Side-chain preferences of a nanobody directed against RimO

An isoleucine that offers a binding partner both its side chain and its strand backbone marks this site on the MTTase N-terminal domain of RimO, the ribosomal protein uS12 methylthiotransferase of Caldicellulosiruptor saccharolyticus. The binder is a 124-residue nanobody. All structures and effects on binding described here are computed, not measured in a laboratory.

Target sequence: VKVGFVSLGCNKNLVDSEIMMGACKEAGFEITPNAEDADVIVINTCGFINDAKQESIDTILEMAEYKNKKCKFLIVTGCLSQRYKDDILKELPEVDAILGVKEMLKLPNVIKKLYE

Starting nanobody: QVQLQESGGGLVQAGGSLRLSCTTSGFSSGVPAMSWFRQAPGEEREFVGEIDSILDTTRYADSVKGRFTISRDNAKNTFYLQMNSLKTEDTAVYYCARPKNIIITTNPELYDPWGQGTQVTVSS

Modelled complex:
């Protein structure tokens, strides 16, 4: 199972993405730089930063097109307000899971459960 | 057929305790998460708490934190809501519901399926 990461916006998101990549590698997942190769795409964003909200929505829609090809699951992570999480799932049903900063180390478990 | 059924409601005096049960059936795999909501007459459904074994979390609404505890018994396919130190404002129909996606939310629109509900009445 190959996991691709898309990190948006802030320096904190880059650090958090590196932590999640390490956890996925320890769980036996392969990391890929290419969305076309990814079985799972993880978008790490800070949706409560106003200028990042539209970028986040656009990125989710773009990555969701890969679900017509190889990508099976689309996961959104980051420092997200509850209102923004709710909005994502109402408007973007292609998203299979949303993890906040407190759940980032659970990402491998979430991926395993999605495959069950 | 996936179904949730609540039980254990009733009449109790303020300061008392009740334990509600939510029995699950028809799920092909385990049920990793379950939430409790409540609805008083004329009010919208209000989040009470949730247990999630994937995220290894329990969480509660501020109004019930410290008084209510959610647990599960996998052998019985049952989730429990232990309600202690009950107050008259806890009077409501209590529902269990499963989140549609792997998400932390209190928005009732993001839950499916729902149980039929069980009435809890707290008298003064």
């Amino acid at each position: 199972v190959k996991v691709g990461f898309v990190s948006l916006g802030c320096n904190k998101n880059l650090v958090d993405s590196e932590i999640m990549m390490g956890a996925c590698k320890e769980a036996g997942f392969e990391i890929t730089p290419n969305a076309e190769d990814a079985d799972v795409i993880v978008i790490n964003t800070c949706g409560f930063i106003n200028d990042a909200k539209q970028e986040s929505i656009d990125t989710i829609l773009e990555m969701a097109e890969y679900k017509n090809k190889k990508c099976k699951f689309l996961i959104v992570t980051g420092c997200l307000s509850q209102r923004y999480k709710d909005d994502i799932l109402k408007e973007l049903p292609e998203v299979d899971a949303i993890l906040g900063v407190k759940e980032m180390l659970k990402l491998p478990n979430v991926i395993k459960k999605l495959y069950e | 057929q996936v179904q949730l059924q609540e039980s254990g409601g009733g009449l109790v005096q303020a300061g008392g305790s009740l334990r509600l049960s939510c029995t699950t059936s028809g799920f092909s795999s385990g049920v990793p998460a379950m939430s409790w909501f409540r609805q008083a007459p004329g009010e919208e459904r209000e989040f009470v708490g949730e247990i999630d074994s994937i995220l290894d979390t329990t969480r509660y609404a501020d109004s019930v934190k410290g008084r209510f505890t959610i647990s599960r018994d996998n052998a019985k396919n049952t989730f429990y809501l232990q309600m202690n130190s009950l107050k008259t404002e806890d009077t409501a129909v209590y529902y269990c519901a499963r989140p549609k996606n792997i998400i932390i939310t209190t928005n009732p629109e993001l839950y499916d399926p729902w149980g039929q509900g069980t009435q809890v009445t707290v008298s003064s």

Residues are numbered sequentially along each chain, not by an antibody scheme. The target isoleucine, Ile98, forms a backbone hydrogen bond with Ile102 of the nanobody's CDR3 loop, while CDR1 and CDR2 meet neighbouring helical residues. Each design is compared with the reference, the best design so far, which is initially the starting nanobody.

(1) Leu55 to Tyr with Asp56 to Ile, both in CDR2, is predicted to impair binding. In the reference, Leu55 rests against target Glu103 and Asp56 grazes target Lys106. The variant cannot be placed reliably, so added bulk and lost charge are only possible explanations.

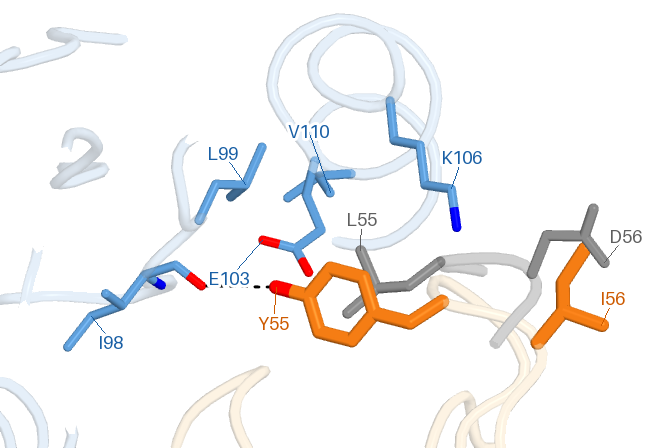
Leu55 to Tyr and Asp56 to Ile near target Glu103 and Lys106, with old side chains gray, new ones orange and target residues blue. These views use one predicted model apiece and draw its polar contacts as dashes; some don't hold up in repeat predictions, and the text doesn't count them.

(2) Combining Leu55 to Glu with Ile103 to Trp is expected to reduce affinity, and no dependable complex emerges. Glutamate may be repelled by target Glu103, while tryptophan may overfill the space that Ile103 of CDR3 occupies against target Lys85, Leu89 and Ile98.

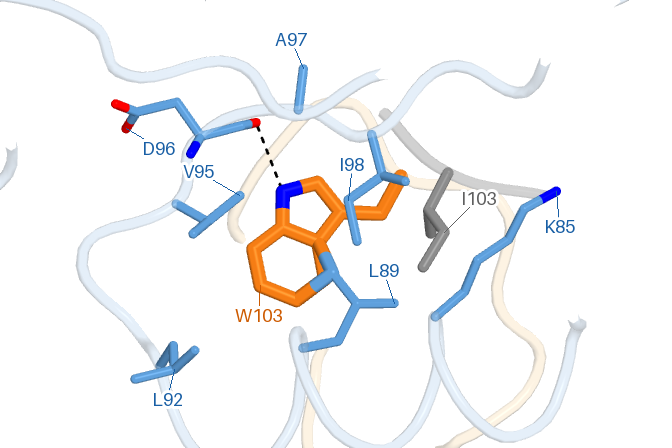
Ile103 to Trp beside target Lys85, Leu89 and Ile98.

(3) Two CDR3 mutations, Asn101 to Lys and Leu110 to Phe, are predicted to improve binding. Lysine keeps the asparagine's contact with target Leu89 and hydrogen bond to the Val95 backbone, and also bonds to the Pro93 backbone and lies against Asp96. Phenylalanine covers target Lys90 as well as Asp86 and Leu89, and binder Ile104 gains a backbone hydrogen bond to target Lys85. Both mutations enter the reference.

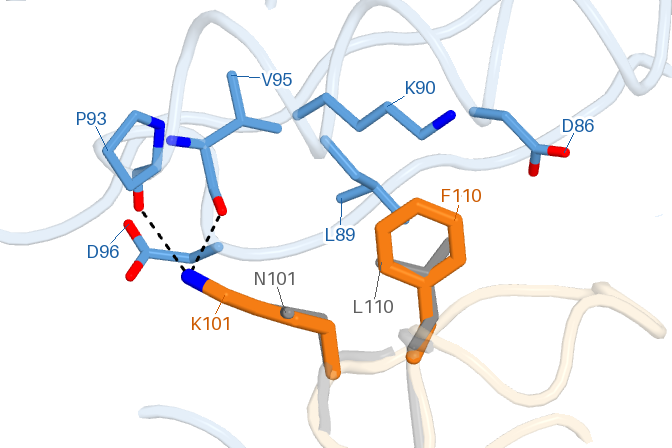
Asn101 to Lys and Leu110 to Phe with target Leu89, Lys90, Pro93 and Val95.

(4) Thr105 to Arg is expected to reduce affinity sharply. This CDR3 threonine hydrogen-bonds to target Gln82 and Asp86, and the variant has no reliable placement. Arginine is probably too long to reproduce those bonds, even though its charge complements the aspartate.

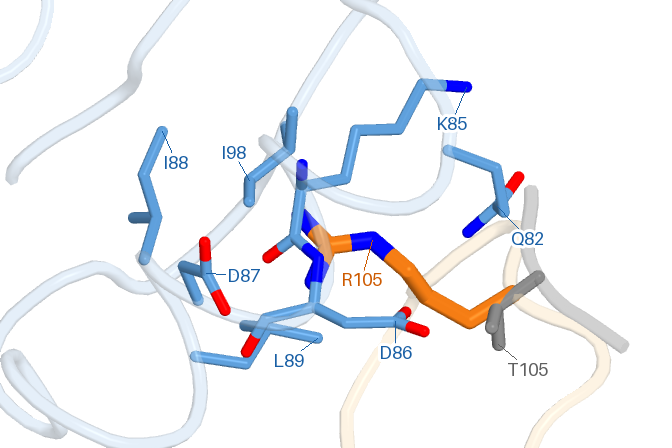
Thr105 to Arg, laid onto the reference pose, near target Gln82 and Asp86.

(5) Together, Leu55 to Asp, Thr106 to Arg and Asn107 to Ser are predicted to impair binding severely, leaving the complex uncertain. Thr106 has no stable target contact to lose, but aspartate brings a like charge toward target Glu103, and serine may fall short of the hydrogen bond that Asn107 makes to target Asp86.

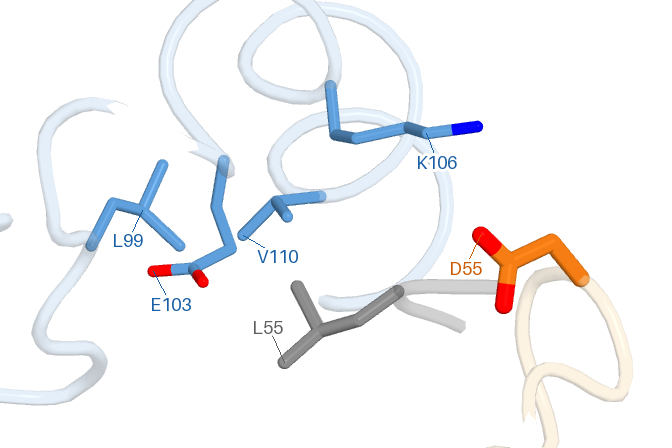
Leu55 to Asp, laid onto the reference pose, near target Glu103 and Lys106.

(6) On its own, Asn107 to Ile in CDR3 is expected to reduce affinity greatly. No trustworthy structure results, but an isoleucine side chain cannot hydrogen-bond to target Asp86, which suggests that this carboxylate needs a polar partner here.

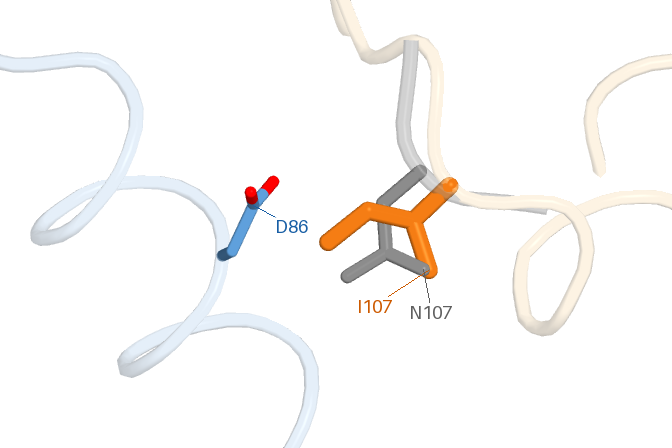
Asn107 to Ile beside target Asp86.

(7) Ile102 to Leu is predicted to impair binding strongly. Besides pairing with target Ile98, the isoleucine nestles against Ala97, Val110 and Leu114, whereas the variant finds no convincing placement. Since leucine matches it in size and hydrophobicity, the position of the branch probably matters.

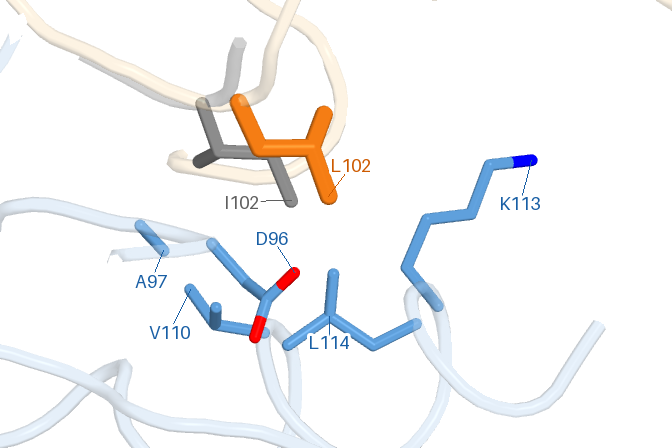
Ile102 to Leu among target Ala97, Val110 and Leu114.

(8) Pairing Ile54 to Trp with Lys101 to Val is expected to reduce affinity substantially. Tryptophan may crowd target Val110 and Lys113, where Ile54 of CDR2 sits, and valine lacks the amino group with which lysine can reach the target backbone. The model is too uncertain to separate these effects.

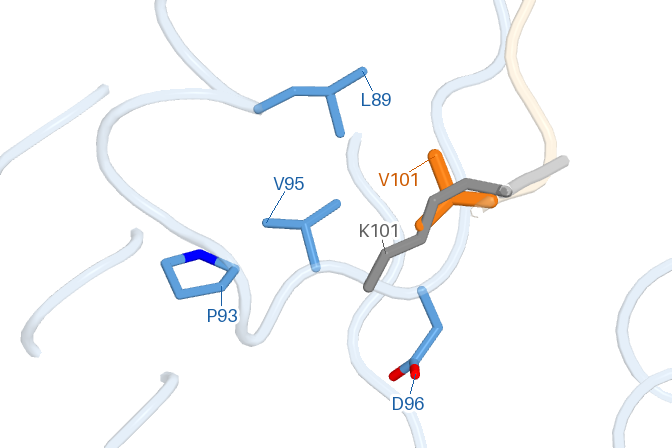
Lys101 to Val near target Pro93, Val95 and Asp96.

(9) Ile103 to Val is predicted to improve binding greatly. Shorter by one carbon, valine stays against target Leu89 and Ile98 but no longer touches Lys85. The contacts alone do not explain the gain, although a smaller branched residue may let the loop settle more comfortably. Val103 is carried forward.

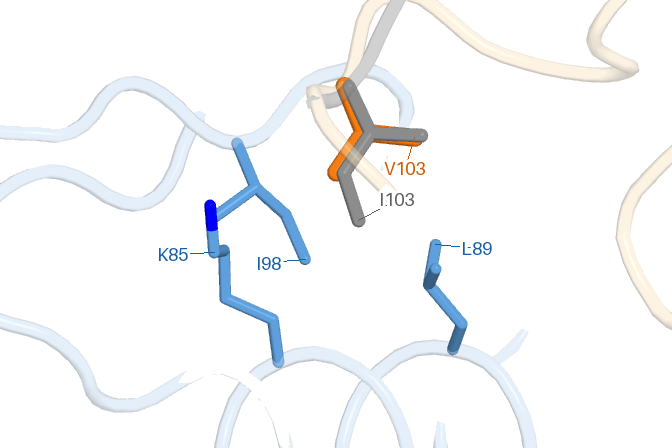
Ile103 to Val with target Lys85, Leu89 and Ile98.

(10) Changing Ile102 to Trp is expected to reduce affinity steeply. The nanobody loses its well-defined placement, plausibly because the indole ring cannot fit where isoleucine meets target Ala97, Val110 and Leu114.

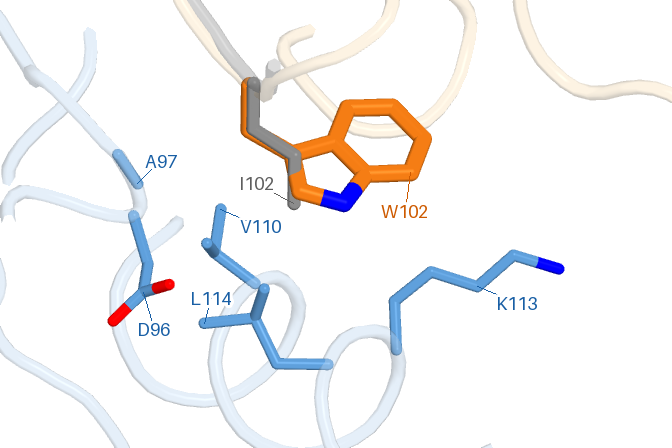
Ile102 to Trp among target Ala97, Val110 and Leu114.

(11) Thr106 to Ile with Phe110 to Leu is predicted to impair binding severely. Either residue at binder position 106 only brushes target Gln82. Leucine gives up the ring's contact with target Lys90, the likelier cause, although binder Asn107 gains packing against target Asp86.

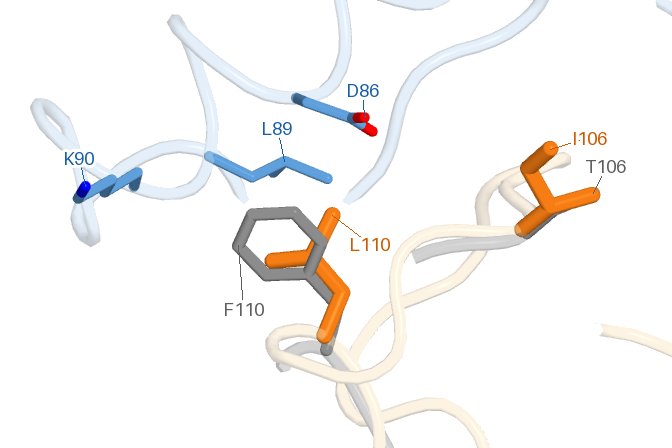
Phe110 to Leu and Thr106 to Ile with target Asp86, Leu89 and Lys90.

(12) A design carrying Ile102 to Phe and Thr105 to Pro is expected to reduce affinity greatly and yields no credible complex. The ring may crowd target Ala97 and Val110, while proline constrains the loop and removes the hydroxyl facing target Gln82 and Asp86.

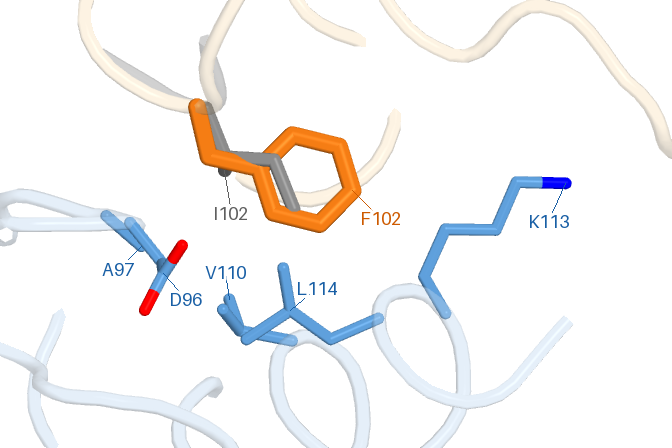
Ile102 to Phe among target Ala97, Val110 and Leu114.

(13) Gly30 to Ser in CDR1 and Ile54 to Val in CDR2 are together expected to enhance affinity. Where glycine has no stable contact, Ser30 makes a backbone hydrogen bond to target Lys113. Val54 remains against target Val110 and Lys113 and trades a backbone hydrogen bond to Asn109 for packing. Both join the reference, their separate contributions unresolved.

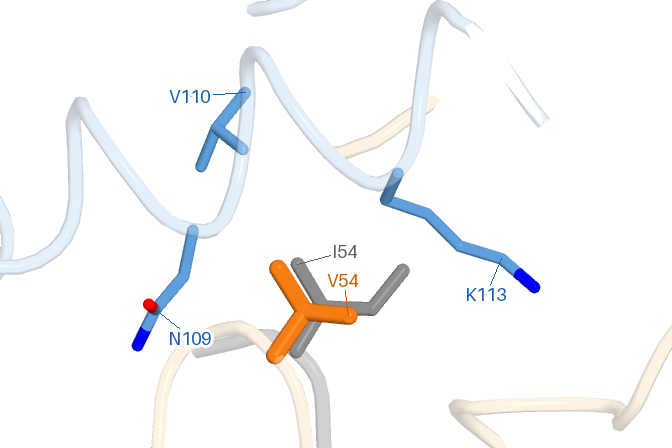
Ile54 to Val beside target Asn109, Val110 and Lys113.

(14) Ile102 to Leu with Phe110 to Leu is predicted to impair binding strongly. The backbone pairing with target Ile98 survives, but Leu102 loses target Ala97 and Leu110 loses target Lys90. Added packing by binder Lys101 on Leu89 and binder Asn107 on Asp86 evidently does not compensate.

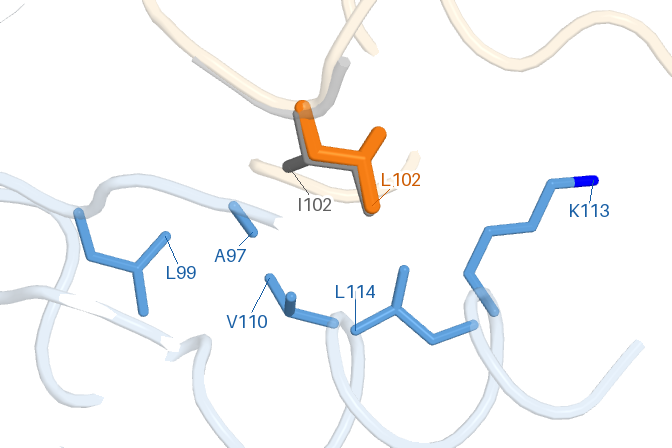
Ile102 to Leu with target Ala97, Val110, Lys113 and Leu114.

(15) Made alone in the current reference, Ile102 to Leu is expected to reduce affinity. Leucine again misses target Ala97 while keeping Val110, Lys113 and Leu114. The penalty is smaller than in design 14, which supports a separate contribution from binder Phe110.

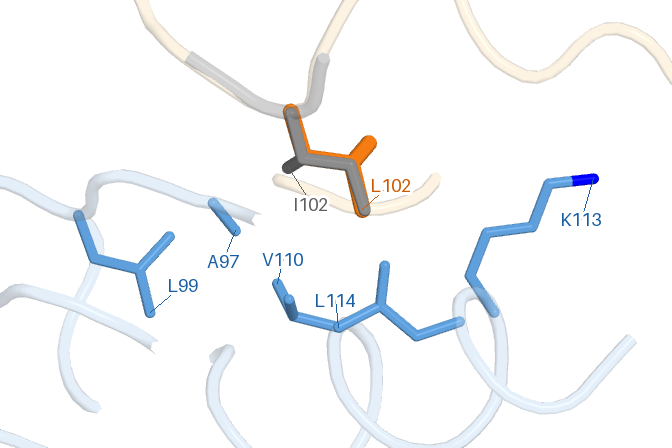
Ile102 to Leu with target Ala97, Leu99, Val110 and Leu114.

(16) Ser29 to Thr, Pro32 to Ala and Ile104 to Tyr are jointly predicted to improve binding. In CDR1, Thr29 turns a glancing contact with target Glu116 into packing, while Ala32 largely withdraws from target Lys113. Tyr104 keeps the backbone hydrogen bond to target Lys85. Elsewhere, binder Arg59 gains a salt bridge to target Glu103, and binder Asn107 settles against target Asp86, so the benefit may be partly indirect. All three mutations are retained.

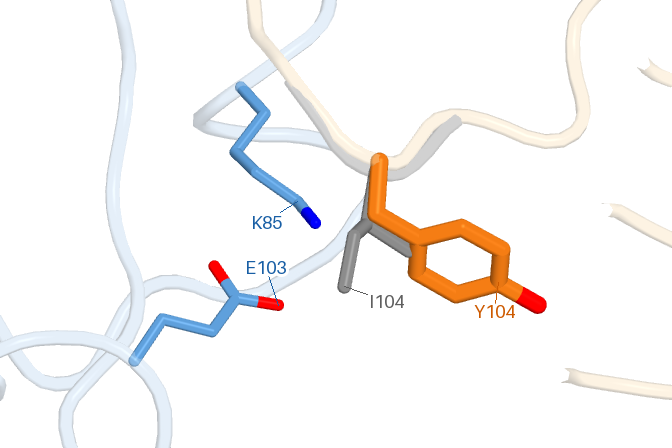
Ile104 to Tyr near target Lys85 and Glu103.

(17) Ile102 to Tyr is expected to reduce affinity sharply. Tyrosine adds a backbone hydrogen bond to target Asp96 but loses Lys113 and Leu114. Binder Leu55 and Lys101 gain packing while Asn107 loses it, suggesting that the interface shifts to accommodate the ring.

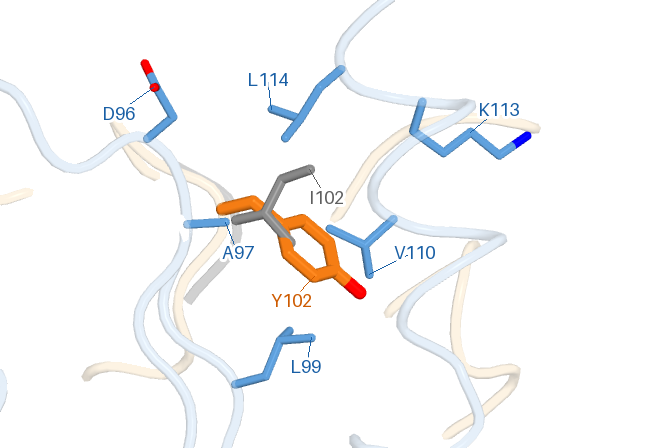
Ile102 to Tyr with target Asp96, Ala97, Val110, Lys113 and Leu114.

(18) Introducing Ala32 to Trp alongside Ile102 to Leu is predicted to impair binding. Tryptophan restores packing against target Lys113, but binder Thr29 loses target Glu116. Leucine here keeps all of isoleucine's partners, including target Ala97, so loss of that contact may not be the whole explanation for its earlier results.

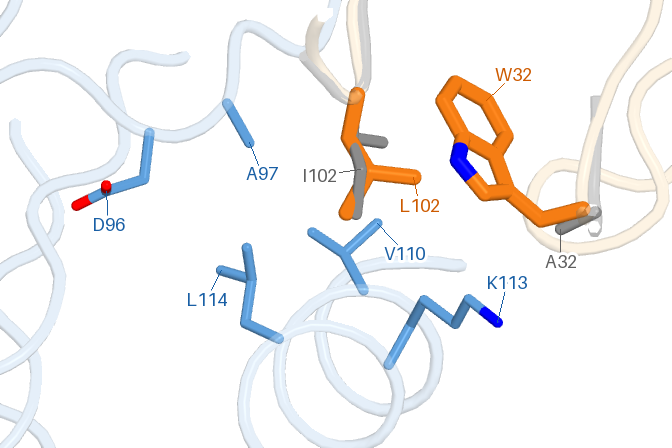
Ile102 to Leu and Ala32 to Trp with target Ala97, Val110 and Lys113.

(19) Lys101 to Ile with Thr105 to Leu is expected to reduce affinity greatly, and the variant cannot be positioned with confidence. Both mutations replace polar groups with hydrocarbon, probably forfeiting hydrogen bonds to the target's Pro93 and Val95 backbone and to its Gln82 and Asp86.

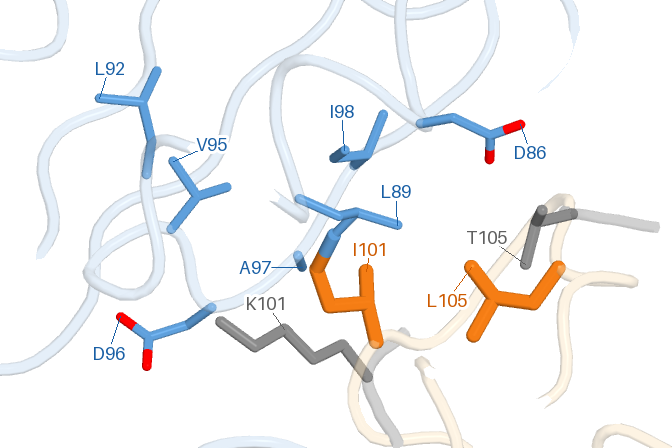
Lys101 to Ile and Thr105 to Leu with target Asp86, Leu89, Val95 and Asp96.

Design 16 is the best overall and is predicted to bind far better than the starting nanobody, from which it differs by Thr29, Ser30, Ala32, Val54, Lys101, Val103, Tyr104 and Phe110.

Its sequence: QVQLQESGGGLVQAGGSLRLSCTTSGFSTSVAAMSWFRQAPGEEREFVGEIDSVLDTTRYADSVKGRFTISRDNAKNTFYLQMNSLKTEDTAVYYCARPKKIVYTTNPEFYDPWGQGTQVTVSS

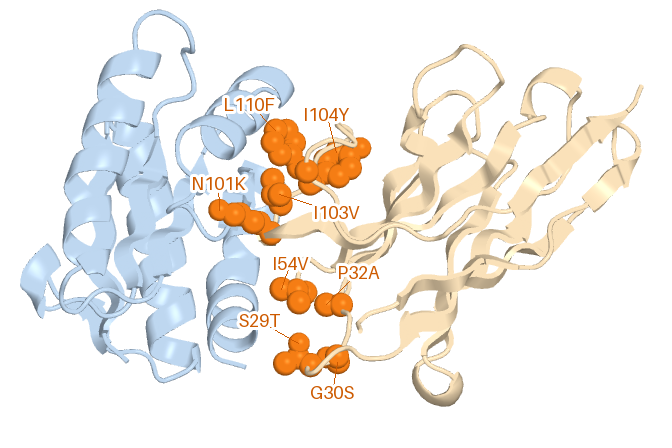
The whole final complex, with the target pale blue, the nanobody pale orange and side chains that differ from the start as orange spheres.

The predictions favor a binder whose CDR3 pairs with the backbone of target Ile98 and presents compact, beta-branched side chains there, isoleucine at 102 and valine at 103. Around this core they favor phenylalanine at 110 over target Leu89 and Lys90, short hydrogen-bonding residues at 105 and 107 facing target Asp86, and probably lysine at 101 reaching the target's loop backbone. Small residues at binder positions 29, 30, 32 and 54 appear to suit the surface around target Lys113, though they are assessed only in combination. The models argue against leucine or aromatic rings at 102, against replacing Thr105 or Asn107 and, more tentatively, against acidic residues at 55 beside target Glu103.